# Side-chain changes in a minibinder against DNA polymerase III subunit chi

The target is the chi subunit of DNA polymerase III from Gammaproteobacteria.

Target sequence: MTRVDFYVVAAHGRGNRHVLACRVADKARRTGHRVVIHTPSPEEARHMDRLLWTFQDQSFVPHGLLGEADPACNPILIGDASQAIEEHDVLINLAMEVPTFFSRFQRLAECVDNEQAVREASRQRYRFYRDRGYPLEMHEIA

Starting binder sequence: MTMKEAKELIDKHGLHQDLVKAMAEIKDEKKVAAALYKILRDAGISAEDSDQMTPLLVEQWRPQQ

Modelled complex:
Amino acid sequence: MTRVDFYVVAAHGRGNRHVLACRVADKARRTGHRVVIHTPSPEEARHMDRLLWTFQDQSFVPHGLLGEADPACNPILIGDASQAIEEHDVLINLAMEVPTFFSRFQRLAECVDNEQAVREASRQRYRFYRDRGYPLEMHEIA
Amino acid sequence: MTMKEAKELIDKHGLHQDLVKAMAEIKDEKKVAAALYKILRDAGISAEDSDQMTPLLVEQWRPQQ
């Protein structure tokens, strides 16, 4: 049964959910996991692709776009994760809706910052997972 | 040379996926260093810069093993 982890910026925190997703993806990769970052559009996928390159000056984080990069060589893939045929370890959700395919993955990470629309949508997704009995944990980020 | 400067050259020359592939496929440190150096040189990066970049990339490769 998919484990669901919410990573939520503290109420007065200034964190950005896209940078948070980069940190979660890199930590999962370092601990031996394969990661798919689900984005709601090709434009957001390209933004995340660039951000993973630049968010830490001192690191080389192997990653690429779903459907372009070789999955065998890239432990982090970015795009429409409904198209991830063989990647079912860690899913990171950046869309506003529940990713309907999430149960194919061992873990789902929800990244939430303090933008009002993001927080409102995240409460709906939290209730969805809770009401269906998925293992669910919340992690506050300073 | 810093890793940030190395990454700027990698980006300028469009080498990210070539380097990722070499790092994923090669399990021997001497062989990966030679392959990384060759990728950099074949792209037109100077011998001096390639000599500085190679050990930085090997350091990134080593924890992945």
């Amino acid at each position: 049964m998919t484990r669901v982890d919410f990573y939520v910026v503290a109420a007065h925190g200034r964190g950005n959910r896209h940078v948070l997703a980069c940190r979660v993806a890199d930590k999962a990769r370092r601990t031996g996991h394969r990661v798919v970052i689900h984005t709601p559009s090709p434009e957001e996928a390209r933004h995340m692709d660039r951000l993973l390159w630049t968010f830490q000056d001192q690191s080389f984080v192997p990653h690429g776009l779903l459907g372009e990069a070789d999955p065998a060589c890239n432990p982090i893939l970015i795009g429409d994760a409904s198209q991830a045929i063989e990647e079912h370890d860690v899913l990171i959700n950046l869309a506003m809706e529940v990713p309907t395919f999430f149960s194919r993955f061992q873990r789902l990470a929800e990244c939430v910052d303090n933008e009002q629309a993001v927080r409102e949508a995240s409460r709906q997704r939290y209730r969805f997972y809770r009401d269906r009995g998925y293992p669910l944990e919340m992690h506050e980020i300073a | 040379m810093t890793m940030k400067e190395a990454k700027e050259l990698i980006d300028k020359h469009g080498l990210h996926q070539d380097l990722v592939k070499a790092m994923a496929e090669i399990k021997d440190e001497k062989k990966v260093a030679a392959a990384l150096y060759k990728i950099l040189r074949d792209a037109g990066i100077s011998a001096e810069d390639s000599d500085q970049m190679t050990p930085l990339l090997v350091e990134q490769w080593r924890p992945q093993q």

All structures and binding effects described here are model predictions, untested by experiment.

## 1. Leu19→Gln and Ala24→Gly

Made in the starting binder, which is the first template, these mutations are predicted to weaken binding greatly. In the template's helix 2, Leu19 touches target Phe60 and Ala24 touches target Cys73. The variant cannot be placed reliably on the target. Glutamine brings a polar amide to a nonpolar contact, while glycine removes a methyl group and tends to destabilize helices, so either could be responsible.

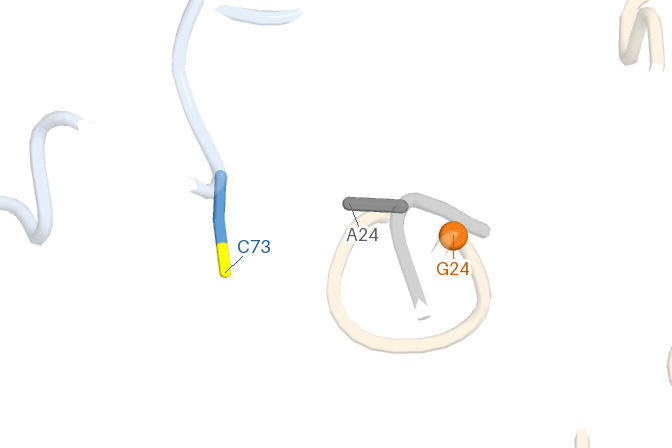
Ala24→Gly near target Cys73, overlaid on the template's pose, with the old side chain gray, the new residue orange and the target blue. Throughout, dashed lines are the polar contacts of just the one model drawn; only those that persist from model to model count as bonds in the text.

## 2. Lys7→Ile and Leu57→Val

This variant is predicted to bind far more weakly. From helix 1 of the template, Lys7 hydrogen-bonds to the backbone of target Trp53, Gln56 and Ser59, and lies against Trp53 and Ser59. Binder Leu57, in helix 4, meets target Phe60. Isoleucine has no side-chain donor and valine has less reach than leucine, which may explain why no dependable complex emerges.

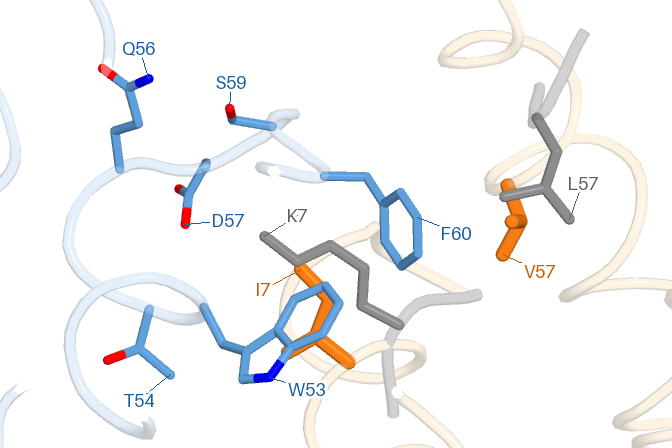
Lys7→Ile and Leu57→Val with target Trp53, Gln56, Ser59 and Phe60.

## 3. Lys7→Gly and Met23→Ala

The calculation strongly disfavors this pair and leaves the binding geometry uncertain. Glycine removes the lysine's hydrogen bonds and packing surface together. In helix 2, alanine replaces a long methionine that reaches target Phe60. Both losses plausibly matter, but their effects cannot be separated.

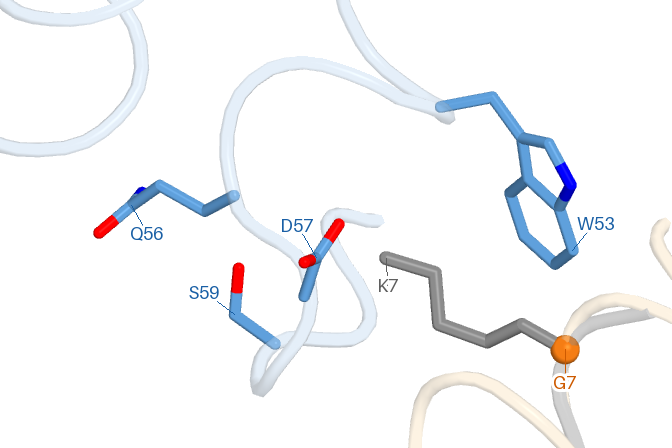
Lys7→Gly overlaid on the template's pose, near target Trp53, Gln56 and Ser59.

## 4. Lys7→Ile and Ile10→Met

Together these mutations are predicted to diminish binding sharply, with no well-defined complex. Binder Ile10, in helix 1, normally rests against target Phe60. Methionine keeps that position hydrophobic, though more flexible. Because the lysine's amino group is lost again, the result says little about methionine itself.

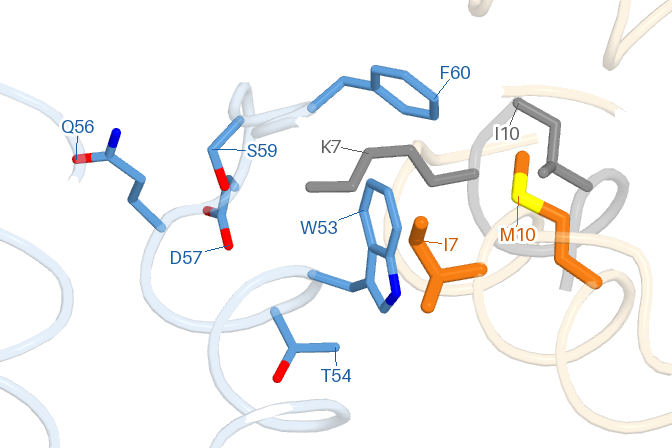
Lys7→Ile and Ile10→Met beside target Trp53, Ser59 and Phe60.

## 5. Ala24→Val

Valine at binder position 24 is predicted to weaken binding. Like alanine, it touches target Cys73, so the contacts do not explain the decline. A β-branched side chain may fit this spot less comfortably, and valine also favors helices less than alanine does.

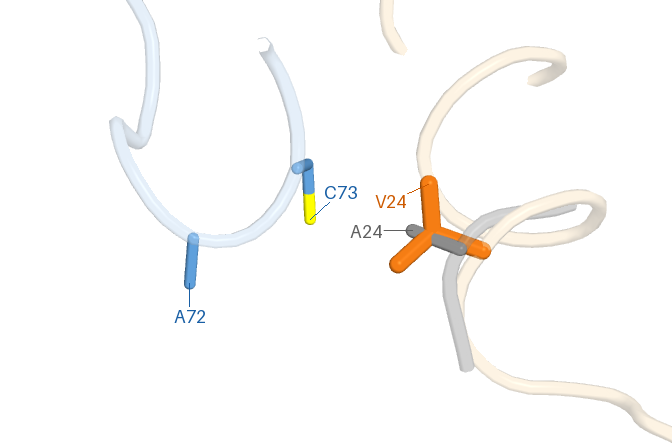
Ala24→Val next to target Ala72 and Cys73.

## 6. Gln17→Asn and Gln64→Met

Much weaker binding is predicted for this variant, whose placement is unresolved. In helix 2 of the template, Gln17 hydrogen-bonds to the target's His63 backbone and to its Asn74. Asparagine keeps the amide but is one methylene shorter and may not reach. Binder Gln64, in helix 4, only grazes target Arg29, Phe60 and Pro62, making position 17 the likelier, though unproven, cause.

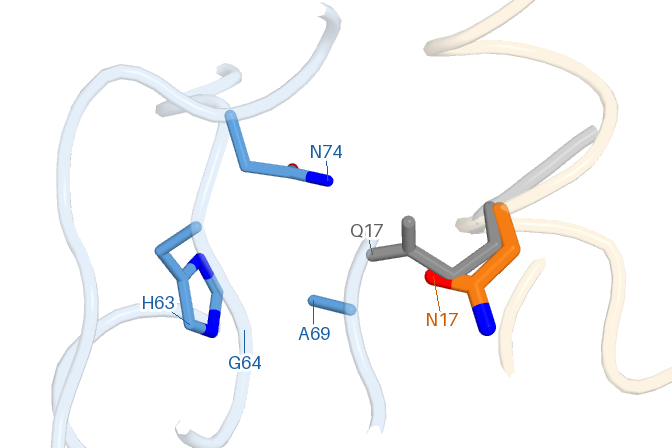
Gln17→Asn near target His63 and Asn74.

## 7. Met3→Ala and Val20→Ala

These mutations are strongly disfavored by the calculation. The template's Met3, in helix 1, contacts target Gln58 and Phe60, while its Val20, in helix 2, sits against target Phe60, Pro62 and Cys73. No reliable arrangement is found for the variant, probably because the alanines leave too little nonpolar surface around the target's phenylalanine.

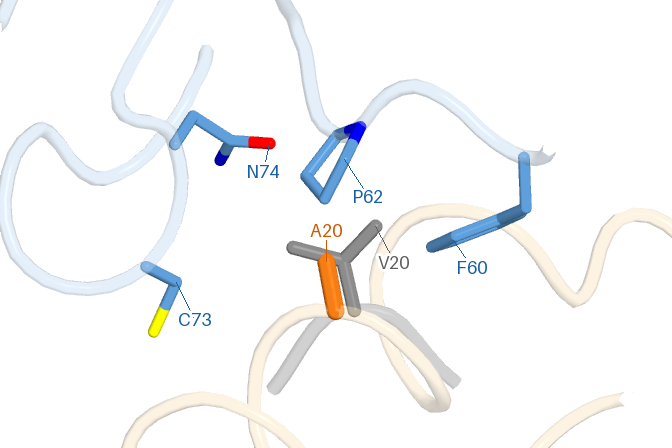
Val20→Ala facing target Phe60, Pro62 and Cys73.

## 8. Ile10→Lys

On its own, this mutation is predicted to diminish binding greatly. The template's contact between Ile10 and target Phe60 gives way to an uncertain complex. Burying a charged amino group costs favorable interactions with water, so the result suggests that this position needs a nonpolar side chain.

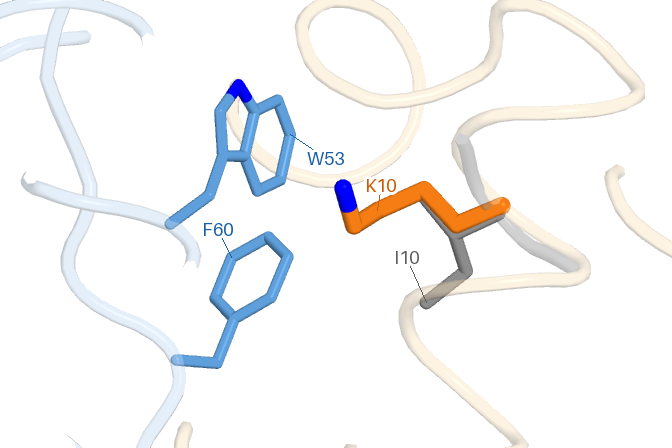
Ile10→Lys near target Trp53 and Phe60.

## 9. Met23→Leu and Ala24→Ile

The resulting binder is predicted to bind much more weakly and has no settled position on the target. Leucine branches where the template's Met23 extends a flexible chain toward target Phe60. Isoleucine adds β-branched bulk at the contact with target Cys73, echoing the valine of variant 5. Both are hydrophobic, so shape is the likely difficulty.

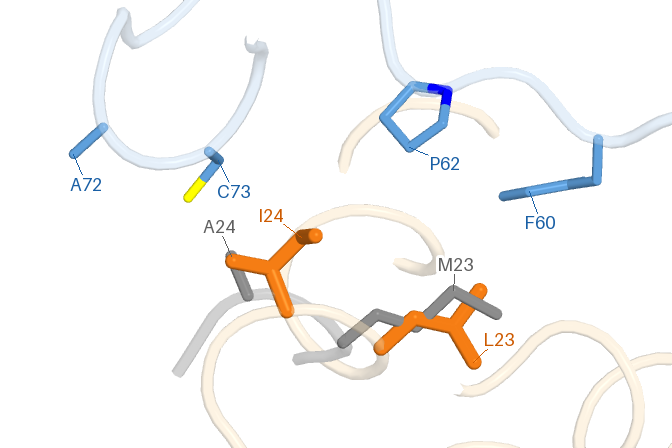
Met23→Leu and Ala24→Ile with target Phe60, Pro62 and Cys73.

## 10. Leu19→Asp and Met23→Ile

A large loss of binding strength is predicted here. Both original residues face target Phe60 from helix 2, and the altered binder cannot be positioned with confidence. Aspartate introduces a carboxylate that is costly to bury, while isoleucine moves bulk toward the helix backbone. Either could disturb the pocket around the ring.

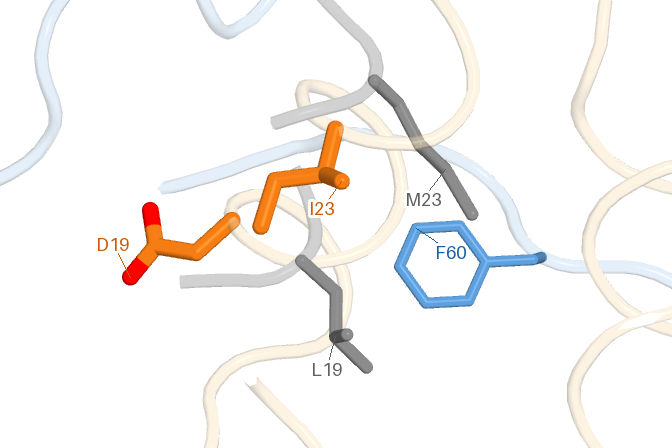
Leu19→Asp and Met23→Ile overlaid on the template's pose beside target Phe60.

## 11. Lys7→Val and His16→Met

The calculation heavily disfavors this combination and offers no trustworthy complex. In helix 2 of the template, His16 lies against target Trp53 and His63, and methionine replaces its flat ring with a flexible chain. Valine cannot make the lysine's hydrogen bonds to the target backbone, so methionine's own effect remains unknown.

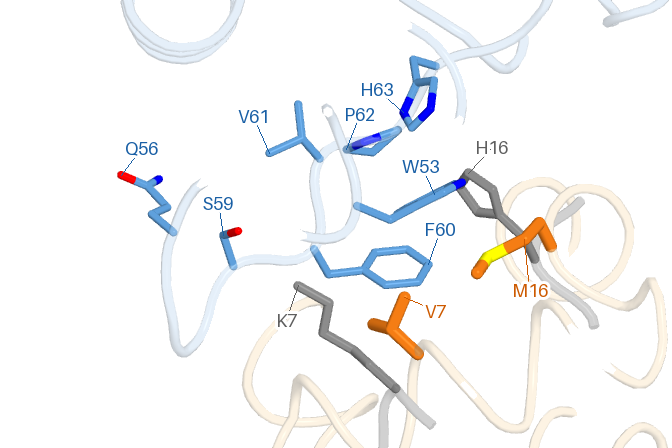
Lys7→Val and His16→Met near target Trp53, Ser59, Phe60 and His63.

## 12. Met3→Ser

This mutation is predicted to weaken binding severely. Serine still touches target Gln58 but no longer reaches target Phe60. Nearby, binder Lys4 loses its backbone-to-backbone hydrogen bond with target Asp57. Binder Lys7 gains a backbone hydrogen bond involving target Trp53 but stops packing against target Ser59. Methionine's long nonpolar chain thus appears to help cover Phe60 and seat helix 1.

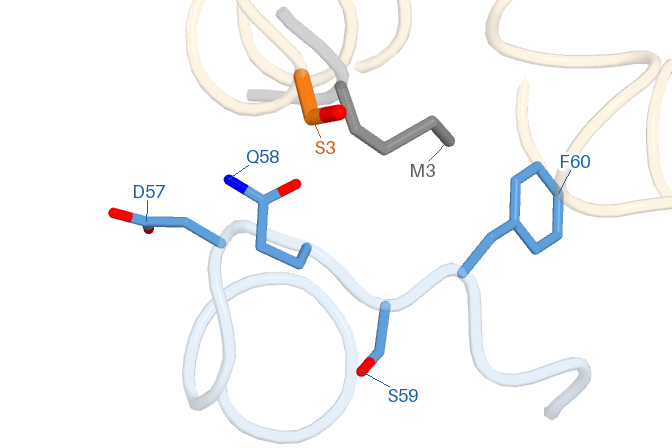
Met3→Ser beside target Asp57, Gln58 and Phe60.

## 13. Lys7→Arg and Ile10→Arg

With both arginines, the variant is predicted to bind far more weakly, and its docking is unclear. Position 7 keeps its charge but gains a broader tip at the target's backbone. Position 10 puts a charge where isoleucine met target Phe60, a change resembling variant 8 that may be enough to explain the result.

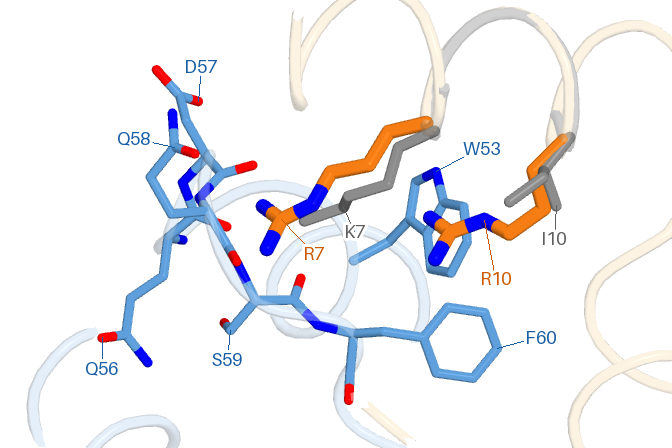
Lys7→Arg and Ile10→Arg overlaid on the template's pose, with target Trp53, Ser59 and Phe60.

## 14. Lys7→Arg

Alone, this mutation is predicted to diminish binding, though less than the preceding pair. Arginine keeps the hydrogen bonds to the backbone of target Trp53, Gln56 and Ser59, adds that of Asp57, and shifts its packing from Ser59 to Asp57.

Elsewhere, binder Asp11 loses its salt bridge to target Arg50, binder Lys4 stops packing against target Asp57, and binder Leu19 leaves target Phe60. The larger guanidinium group seems to fit at its neighbors' expense, so extra hydrogen bonding need not improve a design.

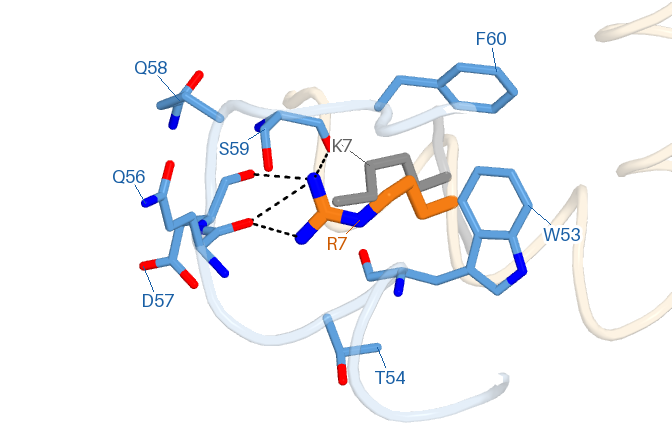
Lys7→Arg among target Trp53, Gln56, Asp57 and Ser59.

## 15. His16→Thr and Met23→Trp

This pair is predicted to weaken binding greatly, leaving no clear mode of association. Threonine offers less surface than histidine to target Trp53 and His63, while tryptophan is much bulkier than the methionine beside target Phe60. A gap at one site, crowding at the other, or both could be responsible.

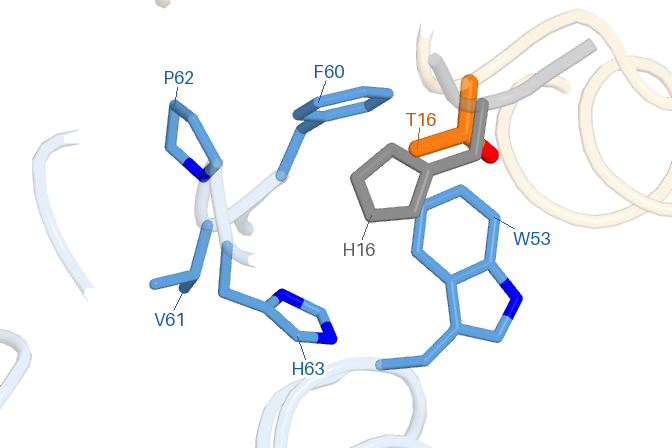
His16→Thr near target Trp53, Phe60 and His63.

## 16. Lys7→Gln

The glutamine variant is strongly disfavored by the calculation. It hydrogen-bonds to the backbone of target Trp53 and Ser59, but loses the bond to Gln56 and the lysine's packing. The contacts of binder Lys4, Asp11 and Leu19 that vanished with arginine vanish here too. Taken together, the position 7 variants suggest that the target's backbone carbonyls prefer a compact, positively charged donor on a long chain.

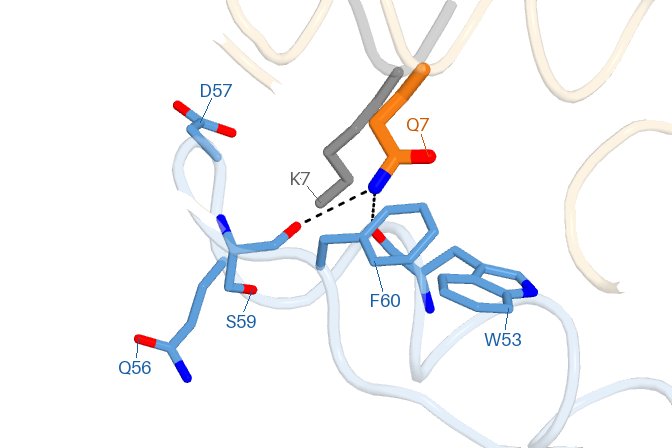
Lys7→Gln with target Trp53, Gln56 and Ser59.

## 17. His16→Phe

Phenylalanine at binder position 16 is predicted to boost binding greatly. It preserves histidine's contacts with target Trp53 and His63 and also reaches target Phe60. A slightly larger, nonpolar ring probably fills this aromatic site better and is easier to bury. The gain comes even though binder Lys4 loses its backbone hydrogen bond with target Asp57 and binder Gln60 no longer rests against target Ser59. This variant becomes the template.

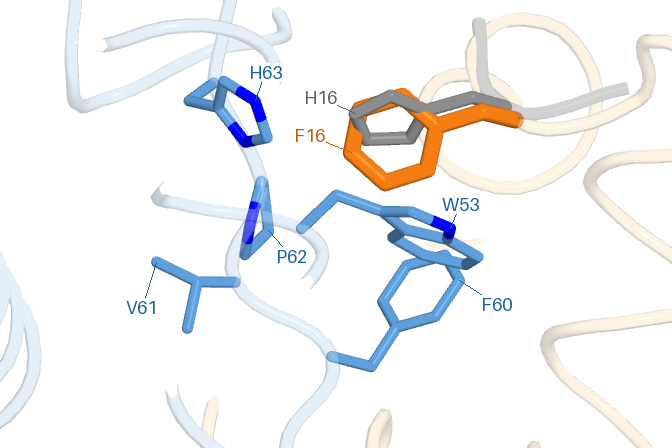
His16→Phe among target Trp53, Phe60 and His63.

## 18. Asp51→Gly and Gln52→Lys

Added to the Phe16 template, these mutations are predicted to strengthen binding, and both are kept. The positions lie in the binder's helix 4, and neither makes a persistent contact with the target before or after, so contacts do not explain the gain. The pair makes the binder's net charge more positive and may alter the helix locally, but neither mutation can be credited separately.

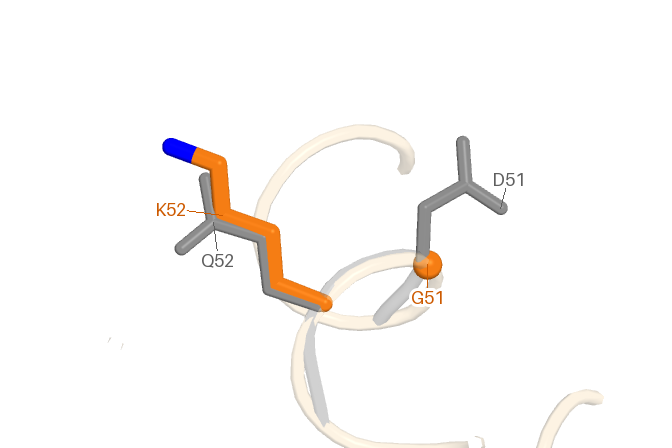
Asp51→Gly and Gln52→Lys, with no target residue close enough to be drawn.

## The final design and the target's preferences

Variant 18, carrying His16→Phe, Asp51→Gly and Gln52→Lys, is the best design. Its interface is modelled with confidence, and it is predicted to bind far more tightly than the starting binder.

Final binder sequence: MTMKEAKELIDKHGLFQDLVKAMAEIKDEKKVAAALYKILRDAGISAEDSGKMTPLLVEQWRPQQ

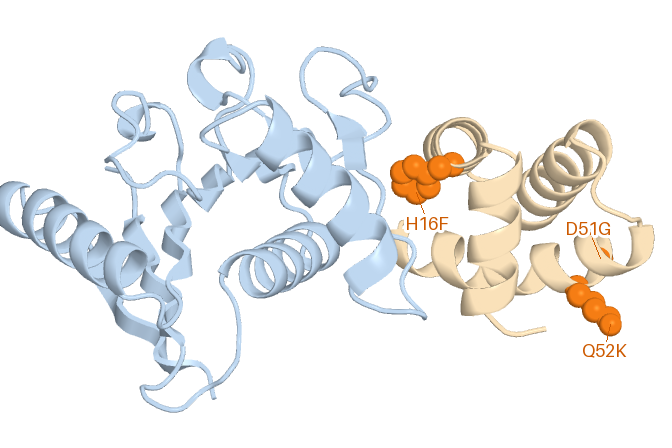
The final complex, with the target pale blue, the binder pale orange and the side chains that differ from the start as orange spheres.

The predictions favor a close-fitting nonpolar pocket around target Phe60, formed by binder Met3, Phe16, Val20, Met23 and Leu57. Phenylalanine at position 16 gives the clearest gain, spanning target Trp53, Phe60 and His63. Binder position 10 is best kept nonpolar, its isoleucine meeting target Trp53 in the final model, and alanine is preferred to valine at position 24, beside target Cys73. The evidence for binder Leu19, Val20, Met23 and Leu57 is less direct, since each was changed only in a pair.

Around this core, the calculation favors lysine at binder position 7 to engage the backbone of target Trp53, Gln56 and Ser59. The final model also retains binder Asp11 paired with target Arg50, binder Gln17 bonded to target His63 and Asn74, and binder Gln60 bonded to the backbone of target Gln58 and Phe60.

The predictions argue against shortening the side chains that cover target Phe60, putting charge at binder position 10, adding branched bulk at position 24, and replacing Lys7, even with arginine.